# Designing an antibody Fv against SRP19

The target is the signal recognition particle 19 kDa protein (SRP19) of Haloarcula marismortui: MVENVIWPAALDANRSRSDGRRVSLDLAVENPTVDEIAKAVQQVGYDAVIERDKTYPREYEGRGRVVVKDADDATKSDLLGAVAAYMQALRE

The starting Fv, with its heavy (HC) and light (LC) chains each numbered sequentially: VH: QVQLVQSGAEVKKPGASVKVSCKAFGYTFTDSLIHWVRQAPGQGLEWVGWIDPETGNTRYAQKFQGRVTMTRDTSISTAYMELSRLRSDDTAVYYCARNDRNSGPYLDSWGQGTMVTVSS VL: DIQMTQSPSSVSASVGDRVTIACQASQYISSFLNWYQQRPGKAPQLLIYKASRLASGVPSRFSGSGSGTDFTLTINSLQPEDFATYYCQQEYDPLSTFGGGTKLEIK

Co-folded model of the target and the binder:
Amino acid sequence: MVENVIWPAALDANRSRSDGRRVSLDLAVENPTVDEIAKAVQQVGYDAVIERDKTYPREYEGRGRVVVKDADDATKSDLLGAVAAYMQALRE
Amino acid sequence: QVQLVQSGAEVKKPGASVKVSCKAFGYTFTDSLIHWVRQAPGQGLEWVGWIDPETGNTRYAQKFQGRVTMTRDTSISTAYMELSRLRSDDTAVYYCARNDRNSGPYLDSWGQGTMVTVSS
Amino acid sequence: DIQMTQSPSSVSASVGDRVTIACQASQYISSFLNWYQQRPGKAPQLLIYKASRLASGVPSRFSGSGSGTDFTLTINSLQPEDFATYYCQQEYDPLSTFGGGTKLEIK
């Protein structure tokens, strides 16, 4: 089982890298939601499972997370970059 | 079964506009992006853009910015592509294609194509 | 825009031959590359997605490989129905692009 987890903080323009952002600011979006992330993951080509009850360690309130299935053909960096690009495109 | 049915062939003069329709059957229309891809006679495939029927948001290839408009009517499960200021090199078959939300970014179902001919 | 370059532009081959078709991206696209087959007068059909994953119903004589910028479609033991034009497509960037196509003709 290949399991990649994407937290909203990883893609969040309002977070520093020390606070969990994993993409550059020019790829990040403001206030990403798990529903938006899951939609982008599906457009990138993977099944997505939303876990709404999960809380990122550096956040007070849970925003959930997205589990990406069967992504063993991409690095986490590649996956996050593509997901970020699709989130930006889908928002416009 | 999934099916995309396009409007009929069009003949236009340079400077005119054309609007091609693509009606979707067999799935929830708002669940998948609709891409438009064209193919000039004897030439390769050229991506024009996509529309997200859920939101109406669009992305277009740079070449078509300012000349293409993609819209949809969710009440009749139909996407539209309008291309303005037509030139003779816009002569092509225009396809709509579905990006299946659960299968990834590839185009798994294609319309039959709409021939658009631009001539004096 | 990410440019996709296919080579060769055409190839002649016989039934039973092995053929390889190349696709090169102008910048890094990970494994987010699809292959389509188009028979004359028909809409394209998906063959391979994510560089190497066969679409449903596609014969095992088709295979894909590559990552990054360089990708290959291989057809083992060509059949008469395989004489068609093949296109690659990247979907790493939401502004998708196709390669120029490779026409596979009977020798």
């Amino acid at each position: 089982m290949v399991e990649n987890v994407i937290w909203p903080a990883a893609l969040d323009a309002n977070r520093s890298r020390s606070d969990g952002r994993r993409v550059s600011l020019d790829l990040a979006v403001e206030n990403p939601t798990v529903d938006e992330i899951a939609k982008a993951v599906q457009q990138v080509g993977y099944d997505a499972v939303i876990e709404r009850d999960k809380t990122y360690p550096r956040e007070y309130e849970g925003r959930g997370r997205v589990v990406v299935k069967d992504a063993d053909d991409a690095t986490k960096s590649d996956l996050l970059g593509a997901v970020a690009a699709y989130m930006q495109a889908l928002r416009e | 079964q999934v099916q995309l049915v396009q409007s009929g062939a069009e003949v236009k003069k340079p400077g005119a506009s054309v609007k091609v329709s693509c009606k979707a059957f067999g799935y929830t229309f708002t669940d998948s992006l609709i891409h438009w891809v064209r193919q000039a006679p004897g030439q390769g495939l050229e991506w024009v853009g996509w529309i997200d029927p859920e939101t109406g948001n669009t992305r277009y290839a740079q070449k078509f910015q300012g000349r293409v408009t993609m819209t949809r009517d969710t009440s009749i499960s139909t996407a539209y592509m309008e291309l303005s200021r037509l030139r003779s090199d816009d002569t092509a078959v225009y396809y709509c294609a579905r990006n299946d939300r659960n299968s990834g970014p590839y185009l798994d179902s294609w319309g039959q194509g709409t021939m658009v001919t631009v001539s004096s | 825009d990410i440019q996709m370059t296919q080579s060769p532009s055409s190839v002649s081959a016989s039934v039973g031959d092995r053929v390889t078709i190349a696709c090169q991206a102008s910048q890094y696209i990970s494994s987010f590359l699809n292959w389509y087959q188009q028979r004359p007068g028909k809409a394209p059909q998906l063959l391979i997605y994510k560089a190497s994953r066969l679409a449903s119903g596609v014969p095992s004589r088709f295979s894909g490989s590559g990552s990054g910028t360089d990708f290959t479609l291989t057809i083992n033991s060509l059949q008469p129905e395989d004489f068609a034009t093949y296109y690659c497509q990247q979907e790493y960037d939401p502004l998708s692009t196709f390669g120029g196509g490779t026409k596979l003709e009977i020798k």

All structures and binding effects here are computed, not measured, and may be mistaken.

## The loops facing target residues K39 to Y46

Q: HC P105 rests against target Q43, V44 and G45, and LC F32 against target V44, Y46, A74 and A82. What do HC P105A and LC F32I do together?

A: Predicted affinity falls sharply, so the starting design remains the incumbent, the best so far. HC A105 only grazes the target, while LC I32 touches target V44, G45 and Y46 but not A74 or A82. The pose shifts, and the salt bridges to target K39 disappear. Both rings may help seat the binder, but their effects cannot be separated here.

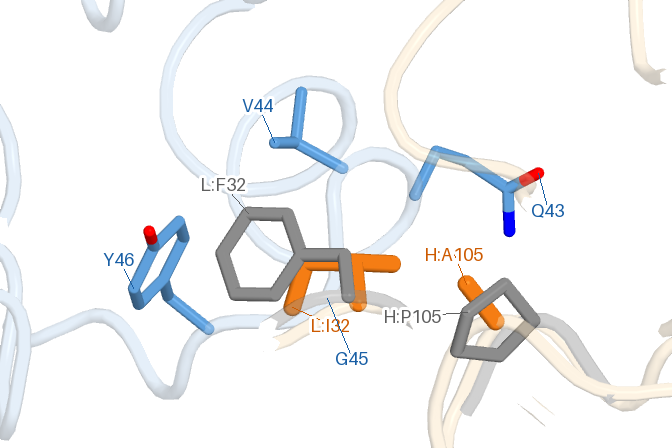
HC P105A and LC F32I near target Q43 to Y46, with the old binder overlaid on the new pose, old side chains in gray, new ones in orange and the target in blue. Dashes in these pictures mark polar contacts in a single prediction; the text counts only contacts that most of the models share.

Q: HC T55 just brushes target K39. How does HC T55S fare?

A: It scores level with the incumbent and is not kept. HC S55 makes no lasting target contact, which suggests that the lost methyl group contributes little.

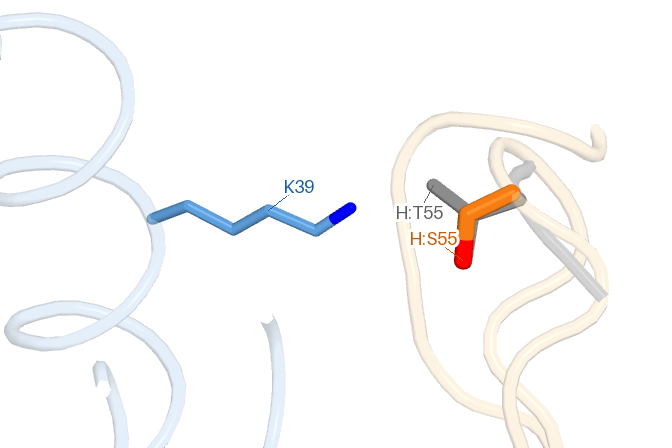
HC T55S beside target K39.

Q: HC R101 lies against target Q42 and hydrogen-bonds to it. What follows from HC R101L?

A: Computed binding goes down steeply, and the incumbent stands. The mutant has no reliable pose from which to read contacts. Leucine lacks arginine's reach and hydrogen-bond donors, which may matter beside a glutamine.

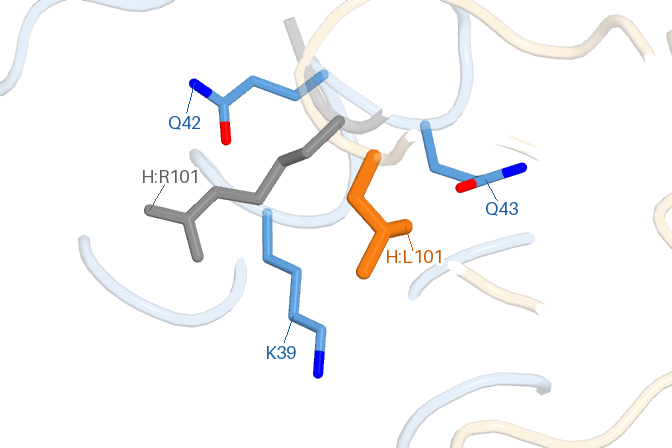
HC R101L with target K39, Q42 and Q43.

Q: Next to HC R101 and its bond to target Q42, HC N102 skims target Q42 and D47. What about HC R101I with HC N102L?

A: The pair scores far below the incumbent and is dropped. Again the binder cannot be placed with confidence. Both this mutant and the previous one lose the arginine, making that the likelier cause.

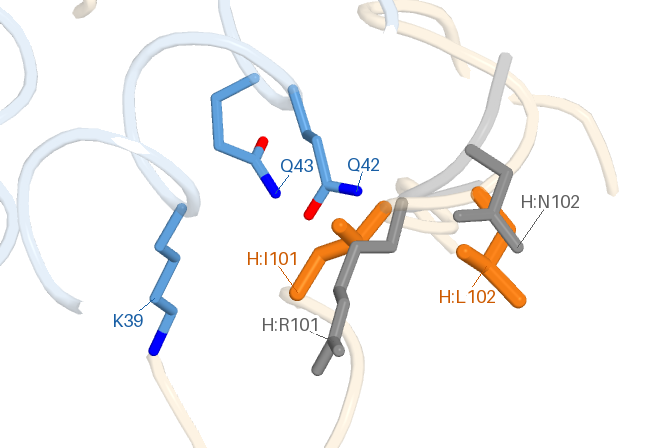
HC R101I and HC N102L near target K39, Q42 and Q43.

Q: What does HC N102L do alone, replacing the asparagine that skims target Q42 and D47?

A: Predicted affinity rises slightly, and this mutant becomes the incumbent. HC L102 makes only glancing contact with target D47, so the contacts do not explain the gain. That leucine is tolerated does point to HC R101I as the trouble in the preceding pair.

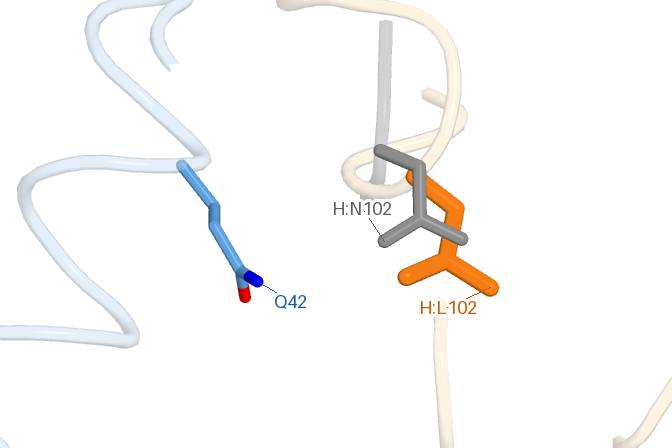
HC N102L beside target Q42.

## CDR-H1 and CDR-H2 around target Q43

Q: HC L33 sits against target Q43. How does the larger, aromatic side chain of HC L33F compare?

A: It is predicted to bind worse, and leucine stays. HC F33 reaches target K39 and L90 as well as Q43, but HC W50 loses target L90 and HC P105 loses target V44. Although new hydrogen bonds appear elsewhere, the ring seems to gain its contacts at the expense of existing packing.

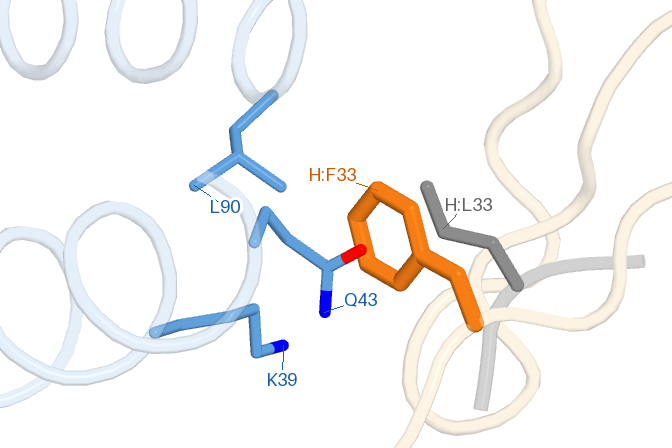
HC L33F among target K39, Q43 and L90.

Q: HC D31 has no stable target partner, while HC L33 touches target Q43. What happens with HC D31N plus HC L33M?

A: Computed binding goes down, and neither is kept. HC M33 touches target L90 instead of Q43, HC R101 comes close to the similarly positive target K39, and LC F32 loses target Y46 and A74. Flexible methionine may fit less well than branched leucine, though removing the negative charge of HC D31 could also contribute.

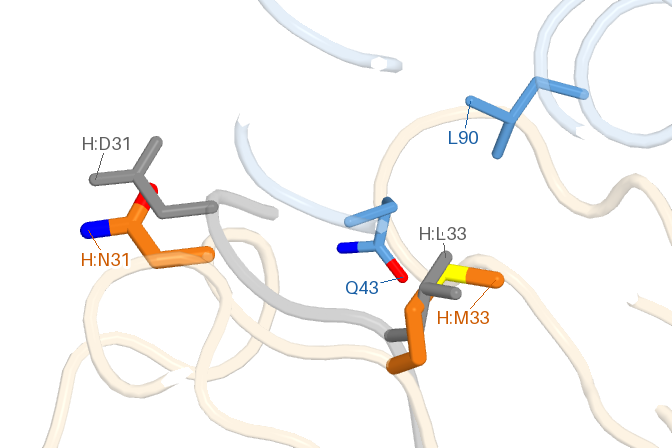
HC D31N and HC L33M with target Q43 and L90.

Q: HC S32 makes no consistent target contact, and HC D52 forms a salt bridge with target K39. What is the effect of HC S32M with HC D52Y?

A: The mutant scores above the incumbent and replaces it. HC M32 lies against target Q42 and Q43, while HC Y52 trades the salt bridge for contact with target L90. The backbones of HC D31 and HC L33 now hydrogen-bond to target Q43. The added packing and backbone bonds plausibly outweigh the lost charge pair, but neither substitution can be credited alone.

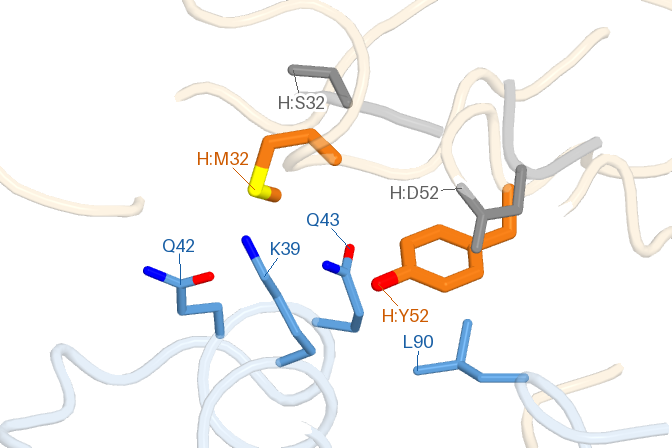
HC S32M and HC D52Y with target K39, Q42, Q43 and L90.

## Along the target's C-terminal helix and tail

Q: LC E91, in CDR-L3, hydrogen-bonds to target Y86 through its backbone. How does LC E91S fare?

A: Predicted affinity falls, and the incumbent holds. LC S91 keeps the backbone bond, so the local contact does not explain the drop. Farther away, some contacts form around target V44 and G45, while HC L33 stops packing against target Q43 and LC F32 loses target A74. The effect may be indirect.

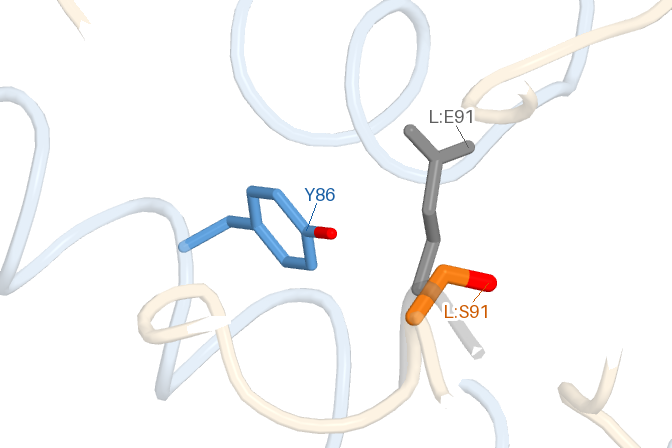
LC E91S beside target Y86.

Q: LC Y92 leans on target A82. What does LC Y92E do?

A: This mutant is predicted to bind far worse and is set aside. No dependable pose emerges. An aromatic ring can cover a small nonpolar residue on a helix, whereas glutamate would bring a charge there, possibly repelled by nearby target D78.

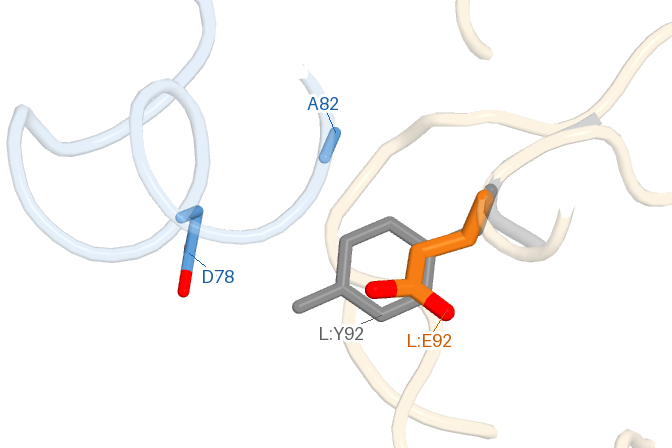
LC Y92E with target D78 and A82.

Q: HC L33 now nestles against target Q43 and L90, with its backbone bonded to the former. What comes of HC L33Y?

A: It scores far below the incumbent and is dropped. Its placement is too uncertain to describe. Taken with the phenylalanine and methionine mutants, the result suggests a space shaped for leucine, where tyrosine adds both bulk and a hydroxyl that is costly to bury.

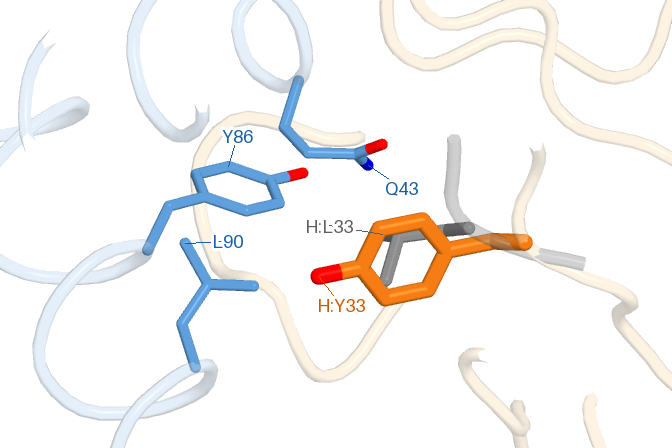
HC L33Y among target Q43, Y86 and L90.

Q: HC N57, in CDR-H2, hydrogen-bonds to the backbone of target A89, L90 and E92 and rests on E92. HC L102 by now lies against target G45 and Y46. What about HC N57Y with HC L102Q?

A: Computed binding goes down, leaving the incumbent in place. HC Y57 touches target R91 and E92 and hydrogen-bonds to the latter, but gives up the backbone bonds. HC Q102 has no persistent target contact. Either the bulky tyrosine or the loss of leucine's packing could be responsible.

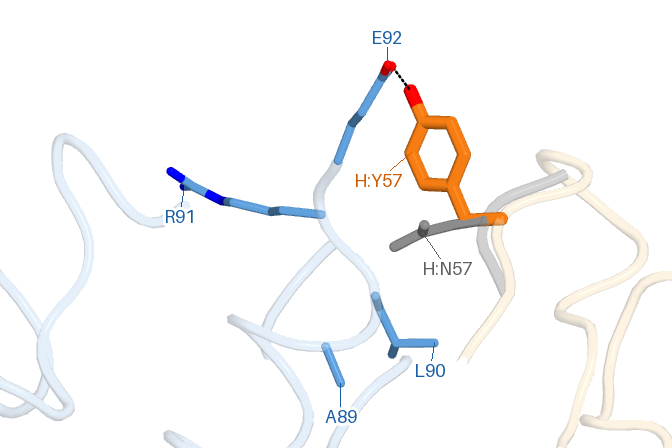
HC N57Y with target A89, L90, R91 and E92.

Q: HC N57 has those same bonds to the target's C-terminal backbone, and the backbone of LC E91 bonds to target Y86. How do HC N57V and LC E91S perform together?

A: Predicted affinity rises, and both enter the incumbent. HC V57 fits against target L90 and E92, while LC S91 retains its bond to target Y86. Because LC E91S alone scores below the same parent, the valine probably drives the gain, though it is seen only alongside the serine. Compact nonpolar contact may be worth more here than hydrogen bonds that compete with water.

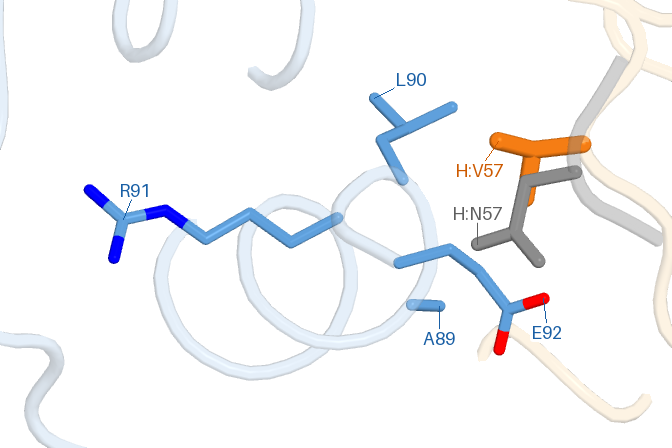
HC N57V with target A89, L90, R91 and E92.

## CDR-L2 and the target's acidic loop

Q: LC R53 forms salt bridges with target D72 and D73 and lies against the latter. What does LC R53H change?

A: Computed binding is about the same, and arginine stays. HC and LC contacts adjust modestly: LC H53 still touches target D73 without the salt bridges, HC V57 gains target R91, and HC P105 gains target Q43. The bridges may add little, or the new packing may offset their loss.

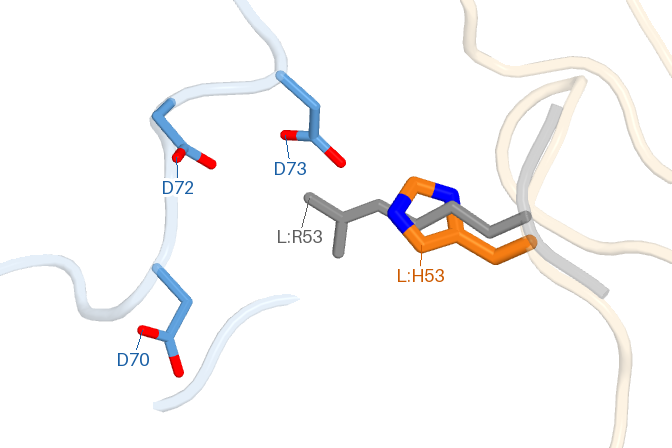
LC R53H with target D70, D72 and D73.

## What this target wants from a binder

The best design carries HC S32M, HC D52Y, HC N57V, HC N102L and LC E91S. It is predicted to bind far better than the start, with a confidently modelled interface.

Its sequence: VH: QVQLVQSGAEVKKPGASVKVSCKAFGYTFTDMLIHWVRQAPGQGLEWVGWIYPETGVTRYAQKFQGRVTMTRDTSISTAYMELSRLRSDDTAVYYCARNDRLSGPYLDSWGQGTMVTVSS VL: DIQMTQSPSSVSASVGDRVTIACQASQYISSFLNWYQQRPGKAPQLLIYKASRLASGVPSRFSGSGSGTDFTLTINSLQPEDFATYYCQQSYDPLSTFGGGTKLEIK

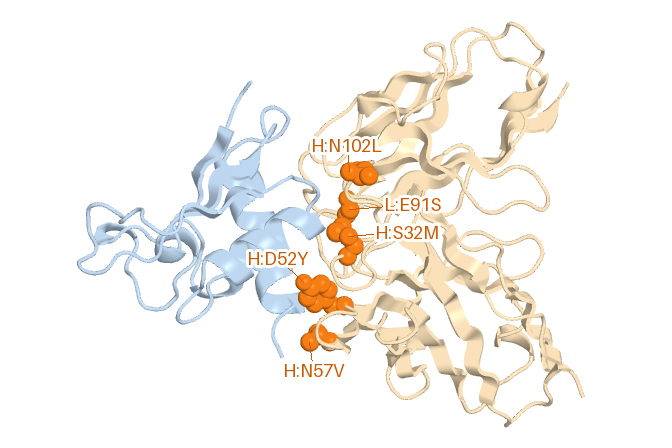
The whole final complex, with the target in pale blue, the binder in pale orange and side chains that differ from the start as orange spheres.

The predictions favor nonpolar cover for the target's C-terminal helix. HC W50, HC Y52 and compact HC V57 gather around target L90, LC P94 meets target A85, Y86 and A89, and aromatic LC Y92 covers target A82. At target Q43, they favor packing by HC M32 and HC L33, supported by backbone hydrogen bonds. LC F32 spans target V44, Y46 and A74.

Polar contacts complete the modelled site: HC E54 with target K39, HC R59 with target E92, LC Y28 and LC S30 with target D78, and LC K50 with target D73. Arginine is favored at HC 101 and leucine slightly at HC 102, although neither is among the final model's main contacts. HC 55 tolerates serine, and LC 53 tolerates histidine.

The predictions argue against aromatics at HC 33, aliphatic replacements for HC R101, glutamate at LC 92, and removing the rings of HC P105 and LC F32 together. LC S91 is carried along with HC V57 but is not favored on its own.